# Tuning an antibody against a staphylococcal mobilization protein

The target is a mobilization protein from Staphylococcus gallinarum, or possibly one domain of it. The site is a largely helical surface that mixes charged and hydrophobic side chains.

Target sequence: MNELKNENSKLREENKDMSETLARANEFIKDLKKHLDNALDVIKVIREIFEKLEQVLGRNKYQHLMNDVSRDNGRMIKAIQILDKQIHPEEYQEEKNTQKRDRGRGR

Starting antibody Fv: VH: EVQLQQSGTVLARPGASVKMSCKASGYDDDNFFHHWVKQRPGQGLEWIGTIFVLLGFTSYNQKFKGKAKLTAVTSASTAYMEVSSLTNEDSAVYYCTRIADDDDELEIYWGQGTSVTVSS VL: DVLMTQTPLSLPVSLGDQASISCRSSQSLDEKNDSDDAEWYLQKPGQSPKLLIYKAHKRTSGVPDRFSGSGSGTDFTLKISRVEAEDLGVYYCFQDEDGDTFGGGTKLEIK

Folding the sequences together gives this model.
């Protein structure tokens, strides 16, 4: 019954190919998680920097600076906001218009 | 000009939470900080906290940490405050404010206030 | 936190009188990057507070020149040269140099 042995051999080779594909996909996912973690670490530093800026500049100058930077850099603020929501979800409230704005237009 | 529209009067039981809103209407692209102020009946004004609504950055009066929670909406026109574990001491009018700071002038906009009454 | 101590608590006047309200901060308000950060608010009955004076002496738009602010460091004064009926209410001083704090208020009222 060589037909059954041949079919078994084909199935084993297909399983090996699928396992290698899964391993590559898992490695890719691992790399993406590392990049995300690095971006989130940058956002944490940005929060610390802003807190120190308030201490150094005082309230009024700090708020003036933050308003000016935000007005001039809307895309950057939006990117920071998206990442910061993952670190501090408790600081944000969900909004239906936000989902529409975040995904449908940038891609 | 800019107007701040606050949510309506709340009657609440002790131990509950209340969430109130403050929406900026009109044109104001110059300032993204909302401040919240408490005033008990016949009492003075107390600063609760401040939020930069674009990024949800908050600063609290130490007295109100854990009592009040400020959150942002990404549209930058609305701020929320939640007051938790309500007691009779939390019965007050709650104001939101927004500062408009031009090079030559300072203007501060106040909402009409949200009245919260806590009773058993 | 900086405390703002306001006197008097009540100030009865006749229309046309001069009124003077004092505010003292527990720390100097000119130590940081912004000197003289004292502010004065008026709250009329049933209304939200309104800013009258900022940076100790600057009037906001639409505030009559009978209102004047003065002082520096720890001692600040609001004066009304001729009190009118529309000036009645509760006055608060405020600082935003180190935390945000209000004075206890001064009720300006008719004798």
């Amino acid at each position: 019954m060589n037909e059954l042995k041949n079919e078994n051999s084909k199935l084993r080779e297909e399983n090996k190919d699928m396992s290698e594909t899964l391993a590559r996909a898992n490695e890719f996912i691992k790399d993406l998680k590392k990049h995300l973690d690095n971006a989130l670490d940058v956002i944490k530093v940005i929060r610390e920097i802003f807190e120190k800026l308030e201490q150094v500049l005082g309230r009024n100058k700090y708020q003036h600076l933050m308003n000016d930077v935000s007005r001039d850099n809307g895309r950057m603020i939006k990117a920071i906001q998206i990442l910061d929501k993952q670190i501090h979800p408790e600081e944000y409230q969900e909004e239906k218009n936000t989902q529409k704005r975040d995904r449908g237009r940038g891609r | 000009e800019v107007q701040l529209q606050q949510s309506g009067t709340v009657l609440a039981r002790p131990g509950a939470s209340v969430k109130m809103s403050c929406k900026a209407s009109g044109y104001d692209d110059d300032n993204f900080f909302h401040h919240w102020v408490k005033q008990r009946p016949g009492q003075g004004l107390e600063w609760i906290g401040t939020i930069f609504v674009l990024l949800g950055f908050t600063s609290y009066n130490q007295k109100f940490k854990g009592k009040a929670k400020l959150t942002a909406v990404t549209s930058a026109s609305t701020a929320y405050m939640e007051v938790s574990s309500l007691t009779n001491e939390d019965s007050a009018v709650y104001y939101c404010t927004r500062i408009a700071d031009d090079d030559d002038e300072l203007e501060i906009y106040w909402g009409q206030g949200t009245s919260v009454t806590v009773s058993s | 936190d900086v405390l703002m101590t306001q006197t008097p608590l009540s100030l009865p006047v006749s229309l046309g009188d001069q009124a003077s309200i004092s505010c003292r901060s527990s720390q100097s308000l000119d130590e940081k990057n912004d000197s003289d950060d004292a502010e004065w608010y008026l709250q009329k009955p049933g209304q939200s507070p309104k800013l009258l004076i900022y940076k100790a002496h600057k009037r906001t738009s639409g505030v009559p020149d009978r209102f004047s602010g003065s002082g520096s460091g720890t001692d600040f004064t609001l004066k009304i040269s001729r009190v009118e009926a529309e000036d009645l209410g509760v006055y608060y001083c405020f600082q935003d140099e180190d935390g945000d704090t209000f004075g206890g208020g001064t009720k300006l009222e008719i004798k």

All structures and binding effects here come from computation, and none has been measured. HC and LC mark the antibody's heavy and light chains, each numbered sequentially, and unmarked residues belong to the target. Each trial is compared with the baseline, the best design so far.

## The heavy-chain loops around Tyr62 and Gln63

Trial 1 combines HC F33Y and HC F57W. HC Phe33 rests against Tyr62, Gln63, Met66 and Asn67, and HC Phe57 against Arg47 and Phe50. The modelled interaction gets weaker. No reliable pose emerges, so crowding by either larger side chain is only a guess.

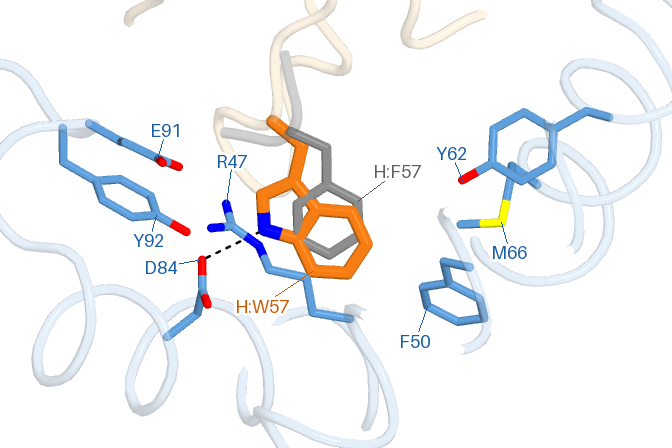
HC F57W near Arg47 and Phe50, with the old side chain gray, the new one orange and target residues blue. Each close-up shows one of several predicted models, with close polar atoms joined by dashes; the text goes by what most predictions agree on, which may be fewer bonds.

Trial 2 pairs HC F33L, at that same Tyr62 patch, with HC T58K, where threonine only grazes Glu91. The modelled interaction gets stronger, and this becomes the baseline. The pose shifts, with HC Leu33 keeping Tyr62, Gln63 and Met66 but releasing Asn67. HC Lys58 forms a salt bridge with Glu91 and a backbone hydrogen bond to Glu51, despite the like charge of nearby Arg47. Better fit or charge pairing could be responsible.

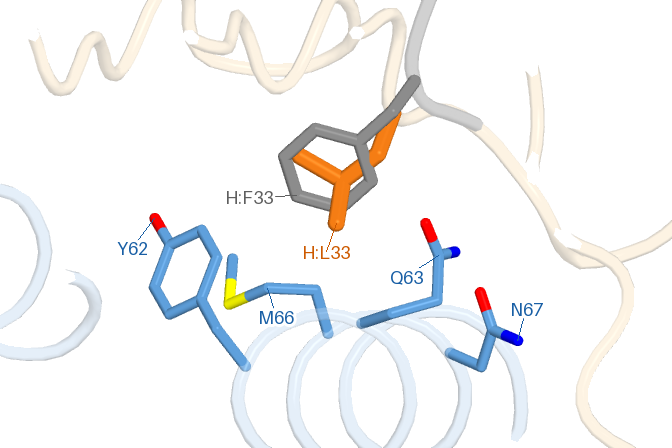
HC F33L with Tyr62, Gln63, Met66 and Asn67.

Trial 3 tests HC D101I, replacing an aspartate that only brushes Asn60, His64 and Asn67. The modelled interaction holds steady, so the baseline stays. Isoleucine lies against Asn60, Gln63 and His64, but such polar neighbours probably offer little reward for hydrophobic contact.

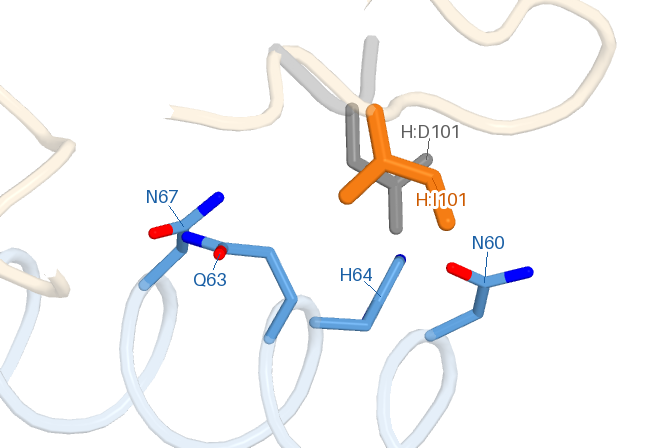
HC D101I with Asn60, Gln63, His64 and Asn67.

In trial 4, HC T50F replaces a threonine touching Tyr62, and HC I99T an isoleucine touching Arg59 and Gln63. The result is a weaker modelled interaction. HC Phe50 adds Glu54, but HC Thr99 loses Arg59, and in the shifted pose HC Leu33 leaves Met66. Added bulk at one position or lost bulk at the other may unsettle the fit.

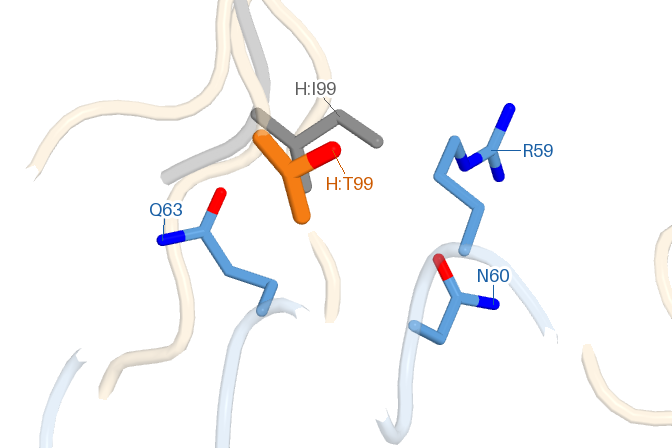
HC I99T with Arg59, Asn60 and Gln63.

Trial 5 returns to the loosely engaged HC Asp101 with HC D101N. The modelled interaction is essentially unchanged, and the baseline stands. Asparagine hydrogen-bonds to the Asn60 backbone, and the negative charge appears dispensable.

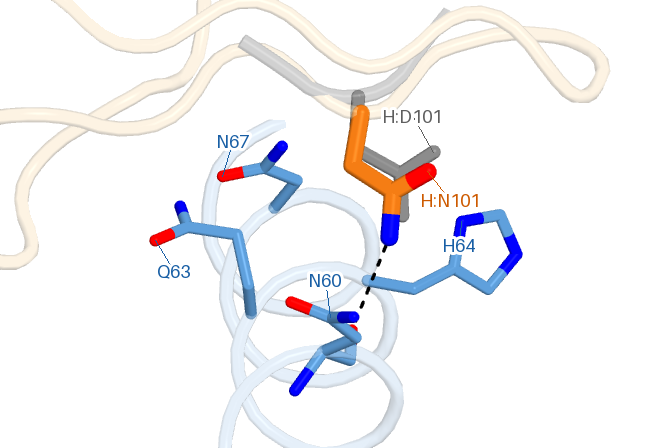
HC D101N with Asn60, Gln63, His64 and Asn67.

## The Arg59 region and the HC CDR1 flank

Trial 6 makes HC G56N and LC D96Y. HC Gly56 has a backbone hydrogen bond to Arg47, while LC Asp96 nestles against Gly58, Arg59 and Asn60, hydrogen-bonding to the backbone of the latter two. The modelled interaction becomes much weaker, and the pose is uncertain. Tyrosine may be too large for that close backbone approach, though the asparagine could also be responsible.

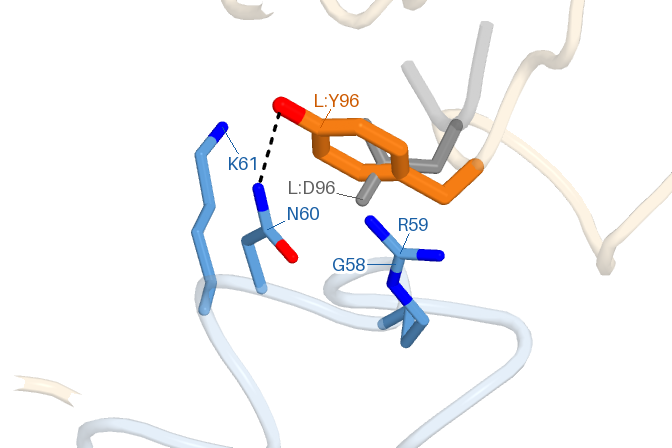
LC D96Y with Gly58, Arg59, Asn60 and Lys61.

Trial 7 is HC D29L alone, at an aspartate that hardly reaches Arg101. Here the modelled interaction weakens sharply, leaving no dependable pose. The contacts don't explain this, although the aspartate might support the loop's shape or overall charge.

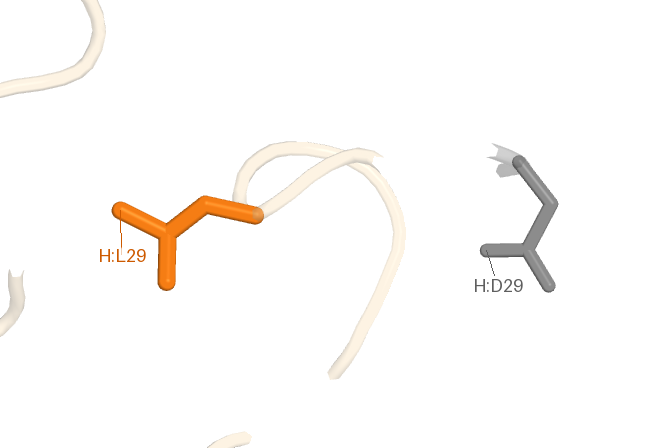
HC D29L laid onto the baseline pose, with no target residue close enough to draw.

Trial 8 joins HC L33N with HC D101F. The leucine touches Tyr62, Gln63 and Met66, and the aspartate skims Asn60, His64 and Asn67. Together they weaken the modelled interaction. HC Asn33 hydrogen-bonds to Gln63 but gives up Met66, while HC Phe101 meets Asn60, Gln63 and His64. The pose moves, breaking the salt bridge from HC Asp30 to Arg71. Lost hydrophobic contact is a plausible cause, but so is the new ring.

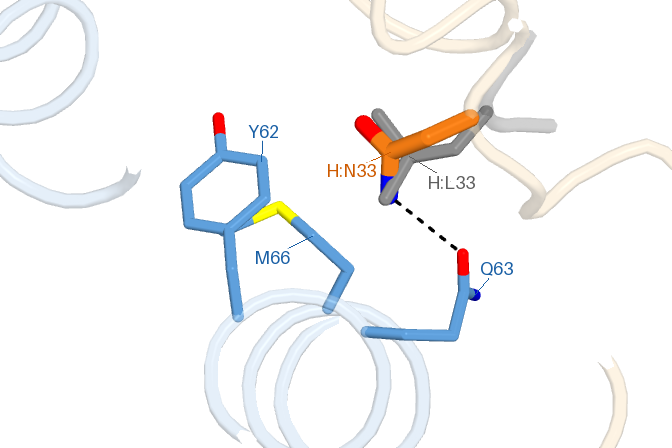
HC L33N with Tyr62, Gln63 and Met66.

Trial 9 applies HC D30K to the aspartate paired with Arg71, and HC L33F to the leucine against Tyr62, Gln63 and Met66. The modelled interaction comes out weaker. HC Phe33 regains Asn67, and HC Lys30 makes backbone hydrogen bonds to Asn67 and Arg71. However, the salt bridge disappears, as do the hydrogen bonds of HC Asn31, HC Gly56 and HC Lys58. Charge reversal beside an arginine and the restored ring are both suspects.

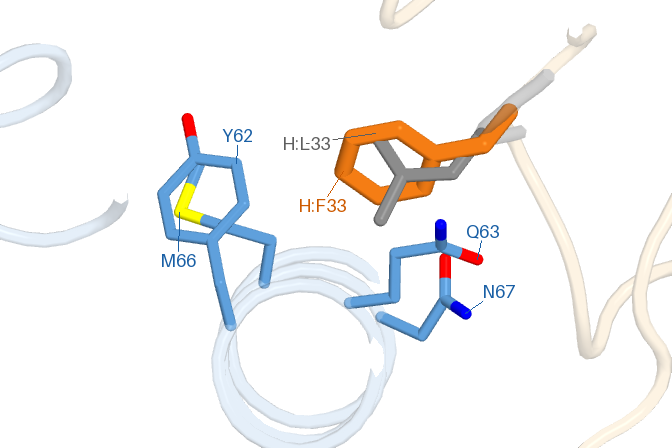
HC L33F with Tyr62, Gln63, Met66 and Asn67.

## HC CDR2 and its neighbours

Trial 10 makes only HC F57Y, at the ring contacting Arg47 and Phe50. This strengthens the modelled interaction and gives a new baseline. Tyrosine keeps both partners and adds Ile46 and Glu51, while the HC framework picks up Glu94. A ring with a polar tip likely suits this partly hydrophobic, partly charged surface.

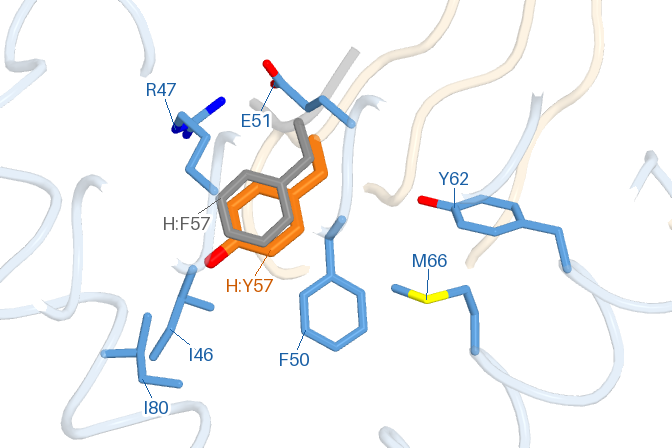
HC F57Y with Ile46, Arg47, Phe50 and Glu51 among the surrounding residues.

Trial 11 couples HC D30G, at the partner of Arg71, with LC F94Y, whose phenylalanine leans on Arg59. A much weaker modelled interaction follows. LC Tyr94 still touches Arg59, but HC Gly30 only grazes Ser70. The lost salt bridge and a more flexible loop may be to blame, though the added hydroxyl cannot be cleared.

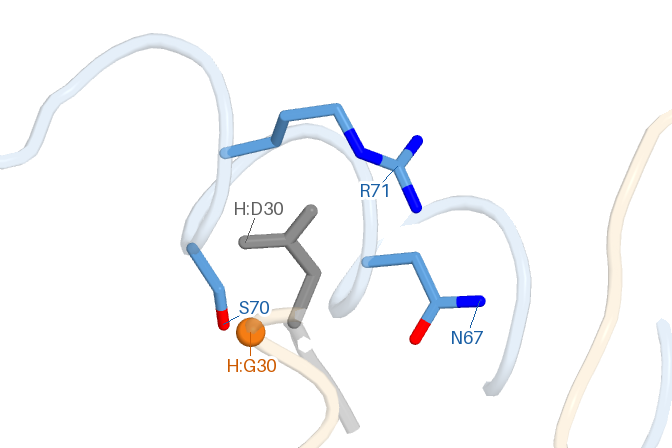
HC D30G with Asn67, Ser70 and Arg71.

Trial 12 brings together HC F32L and HC L55F. HC Phe32 contacts Ser70, while HC Leu55 sits against Ile77, Ile80 and Gln81, its backbone bonded to Arg47. The modelled interaction gets far weaker. HC Leu32 scarcely reaches the target, HC Phe55 keeps the same partners, and HC Lys58 loses its bond to Glu51. Side-chain shape probably matters at one or both positions.

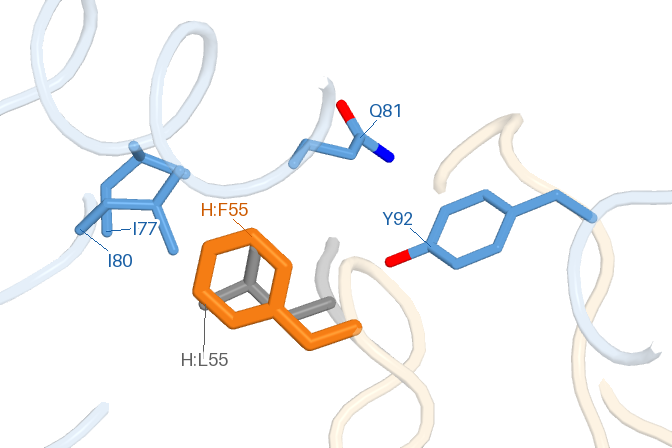
HC L55F with Ile77, Ile80, Gln81 and Tyr92.

Trial 13 introduces HC G56F and HC I99L. The glycine offers only its backbone bond to Arg47, and the isoleucine touches Arg59 and Gln63, with a backbone bond to the latter. The modelled interaction grows stronger, and both changes enter the baseline. HC Phe56 keeps the Arg47 bond and reaches Glu91 and Tyr92, while HC Leu99 keeps its neighbours but loses the hydrogen bond. The ring's new contact is the likelier contributor, though it is not tested alone.

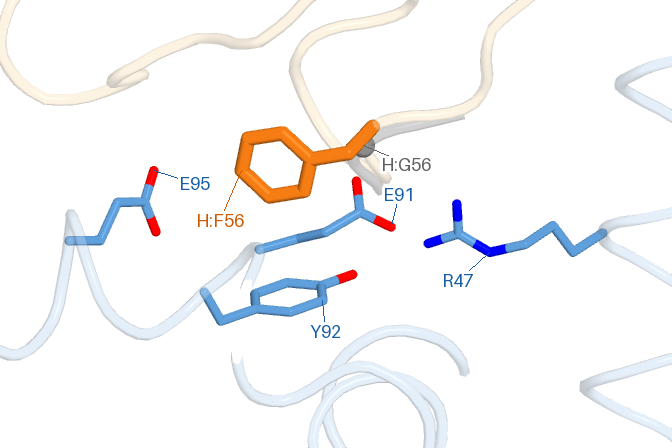
HC G56F with Arg47, Glu91, Tyr92 and Glu95.

## The polar stretch from Arg59 to His64

Trial 14 combines HC H35F with LC K32N. HC His35 touches Arg59 and hydrogen-bonds to Gln63, while LC Lys32 just brushes Val56. The modelled interaction drops steeply. HC Phe35 retains Arg59 but cannot bond to Gln63, and LC Asn32 has no lasting contact. As the pose shifts, HC Asn31 also loses Gln63 and HC Leu33 loses Met66. This suggests the histidine helps position the loop, although the LC change may contribute.

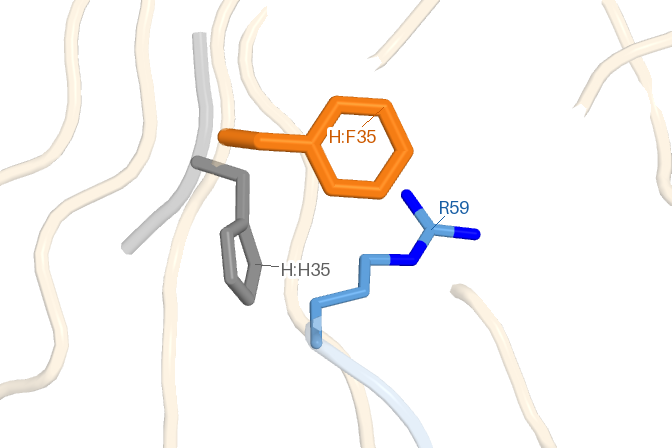
HC H35F beside Arg59, with the old binder laid onto the new pose.

Trial 15 pairs HC D101I with LC D96P. HC Asp101 now hydrogen-bonds to His64, and LC Asp96 contacts Gly58 and bonds to Arg59 and Asn60. The modelled interaction stays about level, so neither change is kept. Isoleucine again meets Asn60, Gln63 and His64. LC Pro96 touches Asn60 and has a backbone bond to Arg59, so compactness may matter more than charge there.

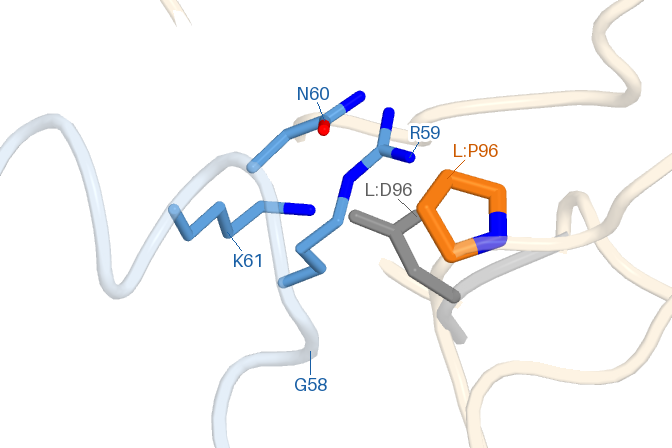
LC D96P with Gly58, Arg59, Asn60 and Lys61.

## What this target wants

The best design comes from trial 13 and carries HC F33L, G56F, F57Y, T58K and I99L. Its modelled interaction is much stronger than at the start, with moderate confidence in the interface.

Its sequence: VH: EVQLQQSGTVLARPGASVKMSCKASGYDDDNFLHHWVKQRPGQGLEWIGTIFVLLFYKSYNQKFKGKAKLTAVTSASTAYMEVSSLTNEDSAVYYCTRLADDDDELEIYWGQGTSVTVSS VL: DVLMTQTPLSLPVSLGDQASISCRSSQSLDEKNDSDDAEWYLQKPGQSPKLLIYKAHKRTSGVPDRFSGSGSGTDFTLKISRVEAEDLGVYYCFQDEDGDTFGGGTKLEIK

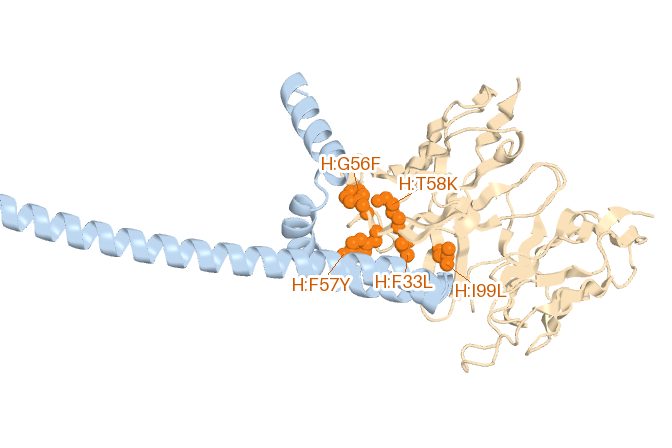
The whole complex, with the target pale blue, the binder pale orange and side chains that differ from the start as orange spheres.

The predictions favor an HC CDR2 with leucine at 55 against Ile77 and Ile80, phenylalanine at 56 against Tyr92, tyrosine at 57 beside Phe50 and Glu51, and lysine at 58 facing Glu91. Around Gln63, they favor leucines at HC 33 and 99, with hydrogen bonds from HC Asn31 and HC His35. Only the tyrosine's benefit is shown in isolation.

The light chain meets the target's basic residues with acids, pairing LC Glu39 with Arg59 and LC Asp34 with Lys61. HC 101 tolerates aspartate, asparagine or isoleucine, and LC 96 appears to suit a compact residue.

The predictions argue against leucine at HC 29 and, from paired changes only, against replacing HC Asp30, HC Phe32 or HC His35, or adding bulk at HC 50, HC 55 or LC 96.